Substitutions in a nanobody against a Bacillaceae LytTr domain

The binder covers a largely hydrophobic surface of a LytTr DNA-binding domain-containing protein from Bacillaceae, made up of a strand edge, nearby helical residues and the C-terminal tail. The structures and outcomes described here are computed predictions that no measurement has verified.

Target sequence: MPVPYEEVMFLEAHNRKTWVQSERGTGTHKFTLSEVEFHLPEEMFLRCHRSYIINVNYIVEIQPDSHSTFLLVMKDGTKIPVSQTYASQFRRILSF

Starting nanobody: QVQLVESGGGLVQAGGSLRLSCAASGRTSRILTMGWFRQAPGKERDIVAAINWNLGFLYYADSVKGRFTISRDNAKNTVYLQMNSLKPEDTAVYYCNAKVKGPGPGEEYDSWGQGTQVTVSS

Predicted structure:
Amino acid sequence: MPVPYEEVMFLEAHNRKTWVQSERGTGTHKFTLSEVEFHLPEEMFLRCHRSYIINVNYIVEIQPDSHSTFLLVMKDGTKIPVSQTYASQFRRILSF
Amino acid sequence: QVQLVESGGGLVQAGGSLRLSCAASGRTSRILTMGWFRQAPGKERDIVAAINWNLGFLYYADSVKGRFTISRDNAKNTVYLQMNSLKPEDTAVYYCNAKVKGPGPGEEYDSWGQGTQVTVSS
Repeated sequence: MPVPYEEVMFLEAHNRKTWVQSERGTGTHKFTLSEVEFHLPEEMFLRCHRSYIINVNYIVEIQPDSHSTFLLVMKDGTKIPVSQTYASQFRRILSF
Repeated sequence: QVQLVESGGGLVQAGGSLRLSCAASGRTSRILTMGWFRQAPGKERDIVAAINWNLGFLYYADSVKGRFTISRDNAKNTVYLQMNSLKPEDTAVYYCNAKVKGPGPGEEYDSWGQGTQVTVSS
């Protein structure tokens, strides 16, 4: 089923599949995260981990995790890590 | 330019509460994030809390999580910091901060208020 971008909360690479978590439920996508990333609106979606792309509109809170990483609290309560590789860019882009 | 004016600081006993306010004026349409930093004597200025202006997400330092609440009045360009269960360790000058979009691509700058003293007595 097609899901509008604005309803997608995040994408997860797991078990060699790309899972799409949305307001309408859980689906799969046939492309890898790296492939999907090229097609996602850049102002709405941000890669934060090798296994996660998140929709910035669904972040409720950002928490410090370890000294240089973060944990994102999403609207559904899911906590998603921002890994060290992405942390400084993530902070810069989201201005915090 | 964005101008920031803080208010609400003062002296309070440990366990007490204070509410800080920060009013933004000027080119407020360029504001990306507003928040609060604090600086105790001899220490660096540390982030306390922030709210993203357009997306609405919050950030809290670990030391204040669960005790402090940042909020926004959408009808005014005003941000609040409700500080509950205050500890002597919270004693500092509290500064309002705005991260503001600059004129060039990807440019941003900080705007700062004058600071307001919060003193928590034991």

Numbering is sequential along each chain, with no antibody scheme applied. At the start, the binder's CDR2 lies along the target's strand at Val60 and Ile62, while CDR1 and CDR3 meet the target's tail at Ser95. Every substitution is made in the binder, on the template, meaning the best design so far.

Trial 1. With Asn52His in CDR2 and Gly106Asp in CDR3, the binder likely ranks above the template. Asn52 hydrogen-bonds to the backbone of target Leu94, whereas histidine only grazes that residue, and position 106 has no lasting contact in either form. The contacts do not explain the gain, and both substitutions are carried forward.

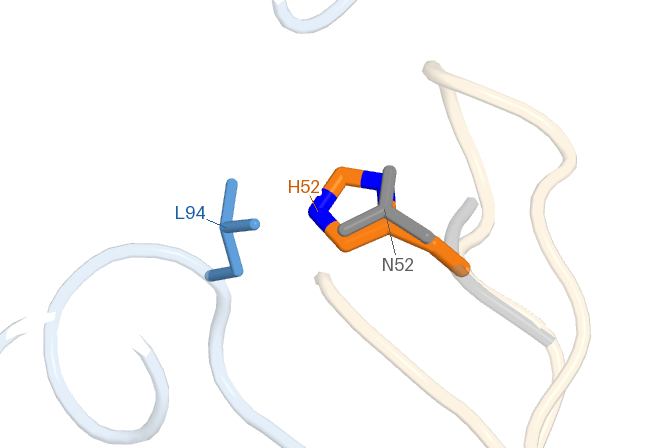
Asn52His beside target Leu94, with the old side chain gray, the new one orange and target residues blue. The close-ups each come from a single predicted structure, whose polar contacts are dashed; the text follows the consensus of the predictions, so the two can differ.

Trial 2. The binder bearing Asn54Lys is predicted to engage the target more tightly than the template does. This CDR2 position gains a positive charge, but neither side chain stays in touch with the target, so any benefit is presumably indirect. Lys54 joins the template.

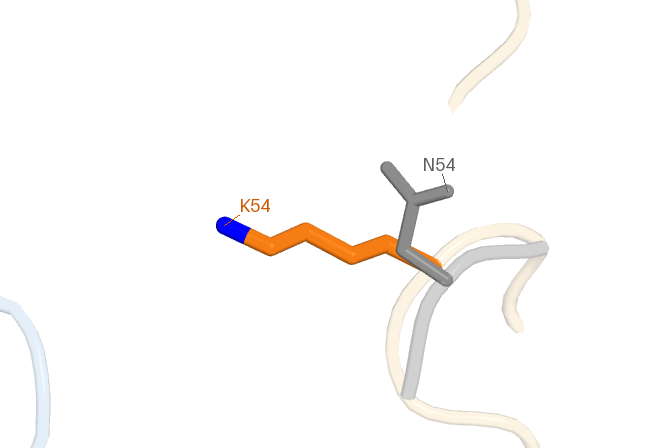
Asn54Lys, with no target residue near enough to draw.

Trial 3. In the prediction, Lys99Asn with Asp106Pro appears to compromise binding severely. Lys99 in CDR3 lies against target Ser95 and Phe96, Asp106 has no regular partner, and the variant cannot be placed reliably. Asparagine may be too short to reach the tail, or proline may distort the loop.

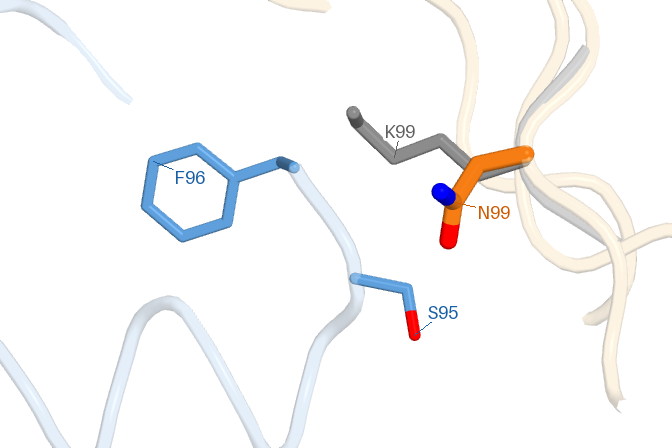
Lys99Asn near target Ser95 and Phe96, overlaid on the template's pose.

Trial 4. Met34Leu has essentially no predicted effect on binding. One hydrophobic side chain replaces another in CDR1, and neither makes a lasting contact with the target. The template keeps methionine.

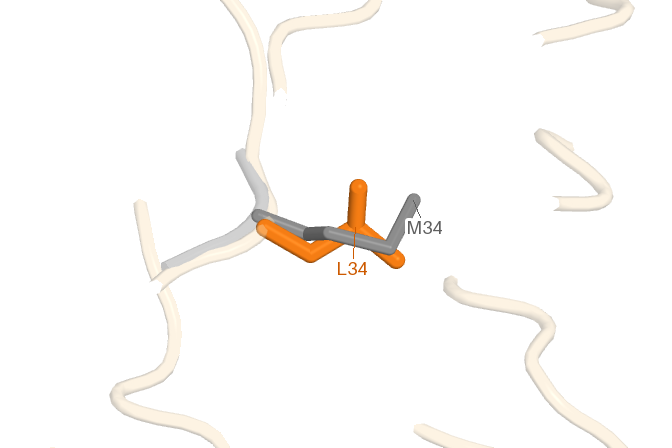
Met34Leu, with no target residue close enough to show.

Trial 5. After Phe57Leu and Glu108Asp, the modelled interface is plausibly far less stable. Phe57 in CDR2 nestles among target Ile59, Val60, Ile62, Leu94 and Phe96, and Glu108 in CDR3 hydrogen-bonds to target Ser95. No dependable pose emerges. Both replacements are smaller, so lost hydrophobic contact or lost reach could be responsible.

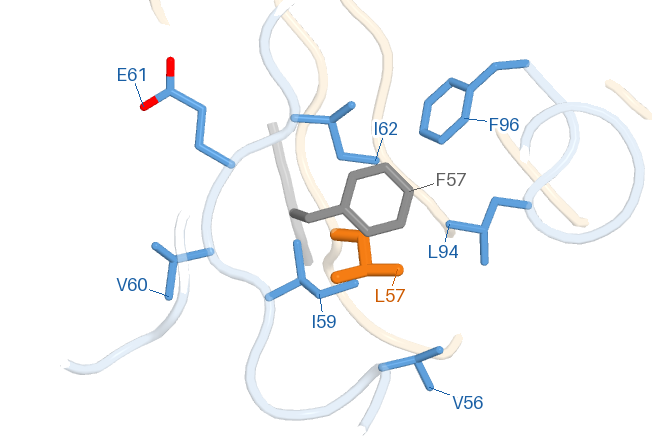
Phe57Leu among target Val56, Ile59, Val60, Glu61, Ile62, Leu94 and Phe96.

Trial 6. Phe57Tyr with Leu58Trp is expected to make the binder bind much worse. In the template, Phe57 occupies the hydrophobic patch and Leu58 pairs backbone to backbone with target Val60 and Ile62. The variant's placement is uncertain. A hydroxyl in the patch or a bulky indole beside it could disturb this stretch of CDR2.

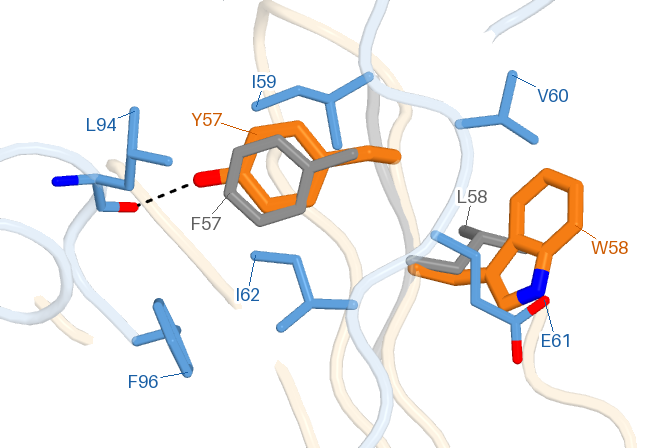
Phe57Tyr and Leu58Trp beside target Ile59 to Ile62, Leu94 and Phe96.

Trial 7. With Thr33Tyr and His52Leu, the binder likely ranks far below the template, and it has no trustworthy pose. In the current template, Thr33 in CDR1 hydrogen-bonds to the backbone of target Ser95, and His52 to that of Leu94. Tyrosine may be too large for threonine's place, and leucine's side chain cannot hydrogen-bond.

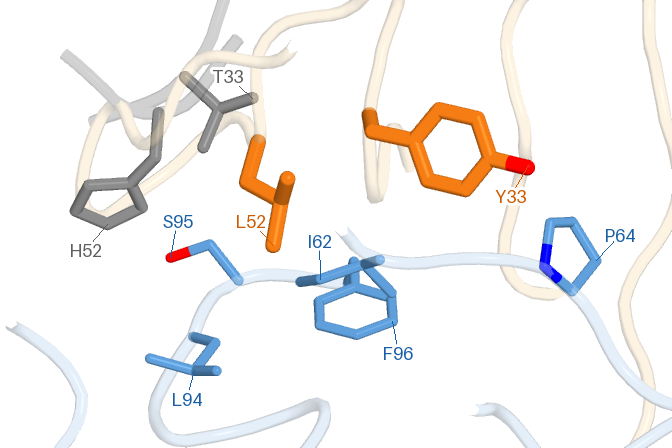
Thr33Tyr and His52Leu near target Ile62, Pro64, Leu94, Ser95 and Phe96.

Trial 8. The binder bearing Arg30Ser and His52Asn is predicted to hold the target less tightly than the template does. Asparagine keeps the hydrogen bond to the backbone of target Leu94, and CDR1 position 30 has no stable contact before or after. The contacts leave the decline unexplained.

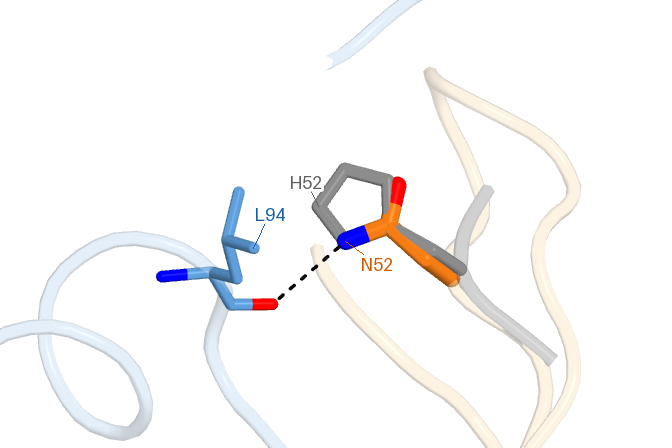
His52Asn next to target Leu94.

Trial 9. Leu32Ala with Phe57Pro appears to weaken predicted binding sharply, leaving no credible pose. Leu32 in CDR1 rests on target Ser95, and Phe57 covers the hydrophobic patch. Both replacements shed nonpolar surface, and proline may also bend the backbone next to the strand pairing.

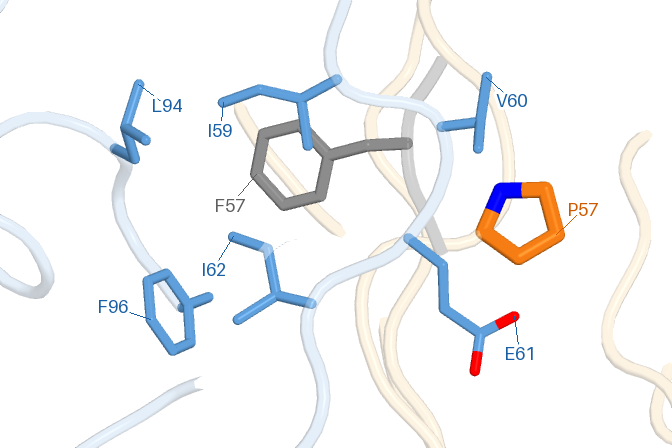
Phe57Pro near target Ile59 to Ile62, Leu94 and Phe96, overlaid on the template's pose.

Trial 10. His52Asn with Lys101Arg is predicted to be strongly unfavorable. Asparagine again keeps the bond to target Leu94, and CDR3 position 101 remains without a steady partner, but binder Leu32 loses its contact with target Ser95. Both returns to Asn52 fare worse, which suggests a preference for histidine, although neither tests it alone.

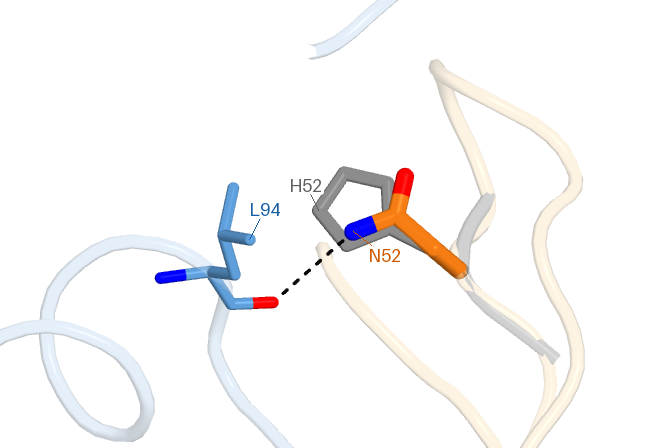
His52Asn beside target Leu94.

Trial 11. The modelled interface after Leu58Pro and Glu108Arg is plausibly much less stable, and the binder's position becomes uncertain. Proline has no amide hydrogen, so it probably cannot preserve Leu58's full pairing with target Val60 and Ile62. Arginine also reverses the charge of the side chain that hydrogen-bonds to target Ser95.

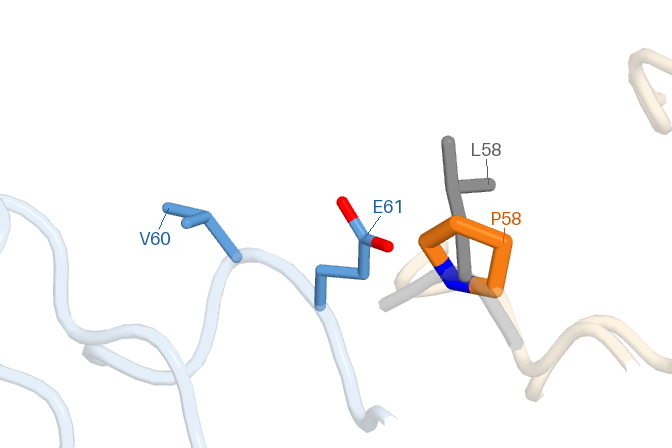
Leu58Pro beside target Val60 and Glu61.

Trial 12. Thr33Asp is expected to make the binder bind far worse. Threonine hydrogen-bonds to the backbone of target Ser95, and with aspartate no reliable pose is found. This single substitution suggests that the site suits a small, neutral hydroxyl, which would also fit the result with tyrosine in trial 7.

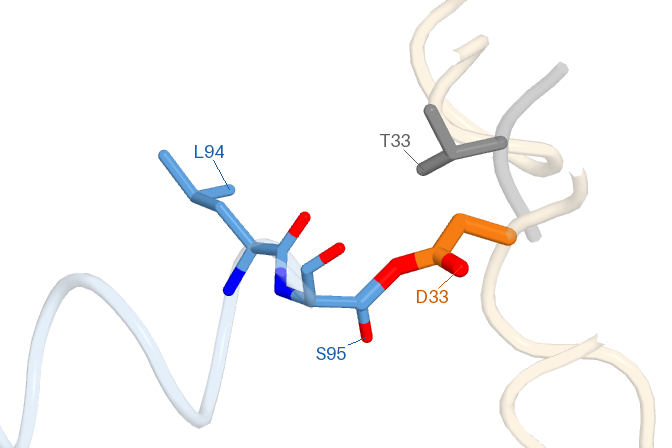
Thr33Asp near target Leu94 and Ser95.

Trial 13. With Leu32Val and Phe57Leu, the binder likely ranks far below the template and cannot be positioned with confidence. Leu32 touches target Ser95, while Phe57 spans the hydrophobic patch. Both large losses involving Leu57 hint that hydrophobicity alone is insufficient there, though each includes a second substitution.

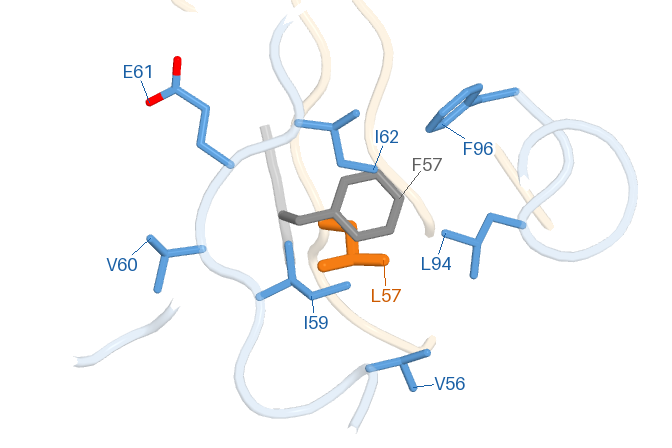
Phe57Leu among target Val56, Ile59 to Ile62, Leu94 and Phe96.

Trial 14. The binder bearing Leu32Arg and Met34Leu is predicted to engage the target more tightly than the template does. Arginine keeps the contact with target Ser95, perhaps through its long aliphatic stem, and position 34 still has none. Binder Thr33 now also presses against Ser95, while binder Lys99 loses target Phe96. Met34Leu alone is neutral in trial 4, so Arg32 is the likelier contributor. Both enter the template.

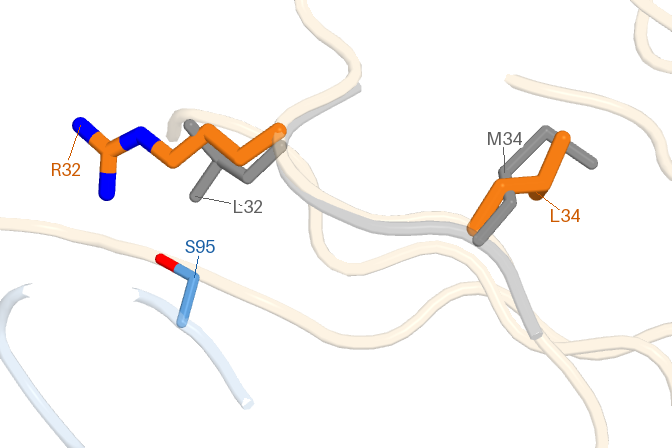
Leu32Arg and Met34Leu, shown with target Ser95.

Trial 15. In the prediction, Phe57Tyr appears to compromise binding severely. Tyrosine keeps the contacts with target Ile59, Val60, Ile62 and Leu94 and adds a hydrogen bond to the Leu94 backbone, but loses Phe96. The hydroxyl is the only chemical difference, so the patch seems to want a wholly nonpolar ring, and the new bond evidently does not compensate.

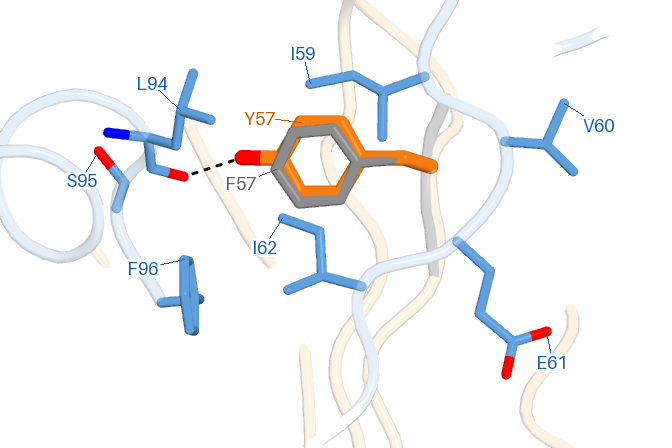
Phe57Tyr among target Ile59 to Ile62 and Leu94 to Phe96.

Trial 16. Leu55Val with Tyr59Trp is predicted to be highly unfavorable, with no convincing pose. In CDR2, Leu55 leans on target Val56, and Tyr59 lies against target Ile62, Pro64, Phe70 and Phe96. Valine may fall short of its partner, or tryptophan may overcrowd tyrosine's site.

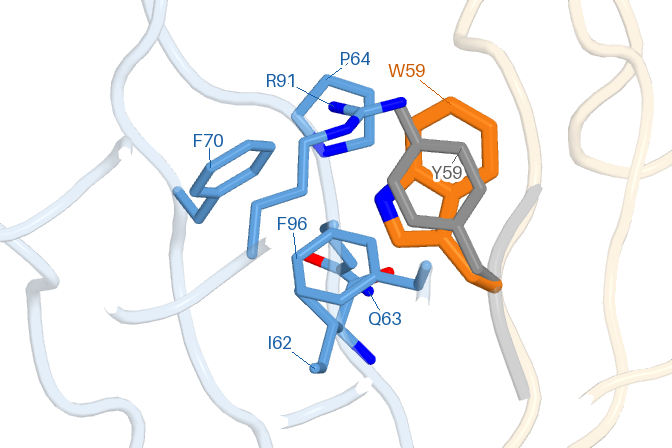
Tyr59Trp near target Ile62, Gln63, Pro64, Phe70, Arg91 and Phe96, overlaid on the template's pose.

Trial 17. After Leu55Asn and Leu58Pro, the modelled interface is plausibly far less stable, and no clear placement remains. Asparagine puts a polar group where leucine meets target Val56, while proline again removes an amide hydrogen from the residue paired with target Val60 and Ile62. Either could explain the loss.

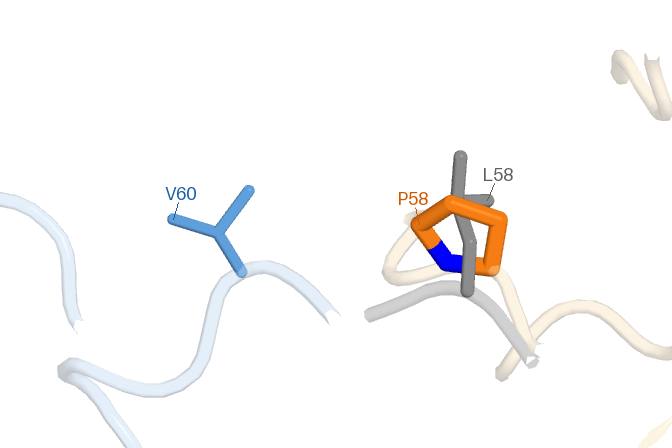
Leu58Pro beside target Val60, overlaid on the template's pose.

Trial 18. Leu58Ile with Glu108Asn is expected to make the binder bind much worse. Isoleucine preserves the backbone bonds to target Val60 and Ile62, but asparagine loses glutamate's hydrogen bond to target Ser95. That points toward position 108, although a cost from isoleucine's branching cannot be excluded.

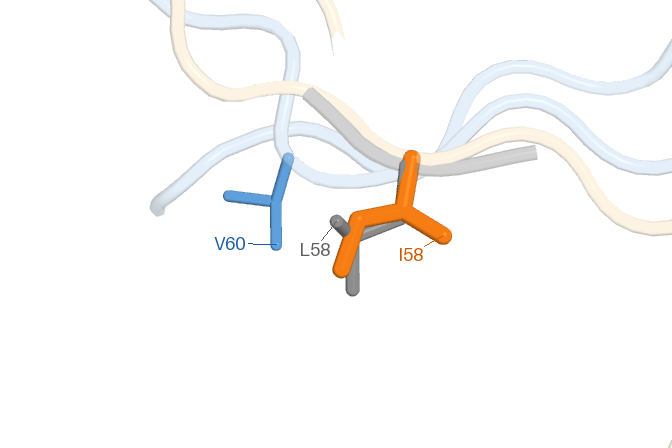
Leu58Ile next to target Val60.

Trial 19. With Arg32Met and Phe57Asn, the binder likely ranks far below the template, and its pose is unresolved. Methionine removes the charge from the residue resting on target Ser95. Asparagine puts a small polar group in place of the ring that fills the hydrophobic patch, a probable cost given the other results at position 57.

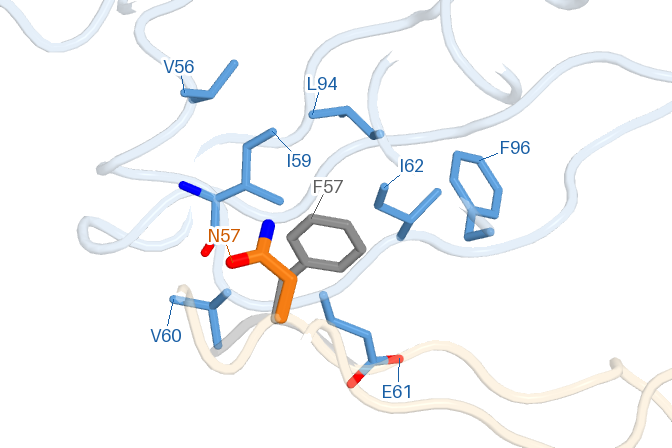
Phe57Asn near target Val56, Ile59 to Ile62, Leu94 and Phe96, overlaid on the template's pose.

The best design is the template from trial 14, carrying Leu32Arg, Met34Leu, Asn52His, Asn54Lys and Gly106Asp. It is predicted to bind far better than the starting nanobody, and its modelled interface is moderately confident.

Final sequence: QVQLVESGGGLVQAGGSLRLSCAASGRTSRIRTLGWFRQAPGKERDIVAAIHWKLGFLYYADSVKGRFTISRDNAKNTVYLQMNSLKPEDTAVYYCNAKVKGPGPDEEYDSWGQGTQVTVSS

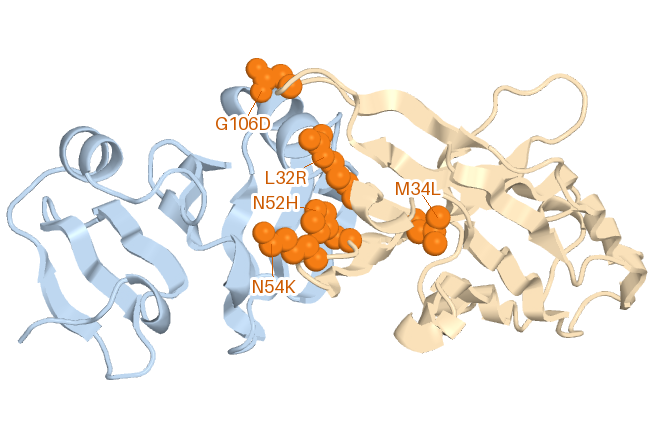
The final complex, with the target pale blue, the binder pale orange and side chains that differ from the start as orange spheres.

Against this target, the predictions favor a hydrophobic CDR2 laid along the exposed strand. The binder's Phe57 supplies a nonpolar ring for target Ile59, Val60, Ile62, Leu94 and Phe96, and the backbone of Leu58 pairs with target Val60 and Ile62. On either side, Leu55 covers target Val56, and the aromatic Tyr59 meets target Ile62, Pro64, Phe70 and Phe96. Binder framework residues Asp62 and Lys65 touch target Pro64 and Gln63 respectively, but are untested.

At target Ser95, the predictions favor the small hydroxyl of Thr33, the long side chains of Arg32 and Lys99, and the hydrogen bond from Glu108. They also favor Lys54 and probably His52, though neither has a steady contact in the final model.

The clearest things to avoid are tyrosine at binder position 57 and aspartate at 33, each predicted to be very costly on its own. Paired substitutions also argue, less directly, against smaller residues at 57, proline at 58, and replacing Leu55, Tyr59, Lys99 or Glu108.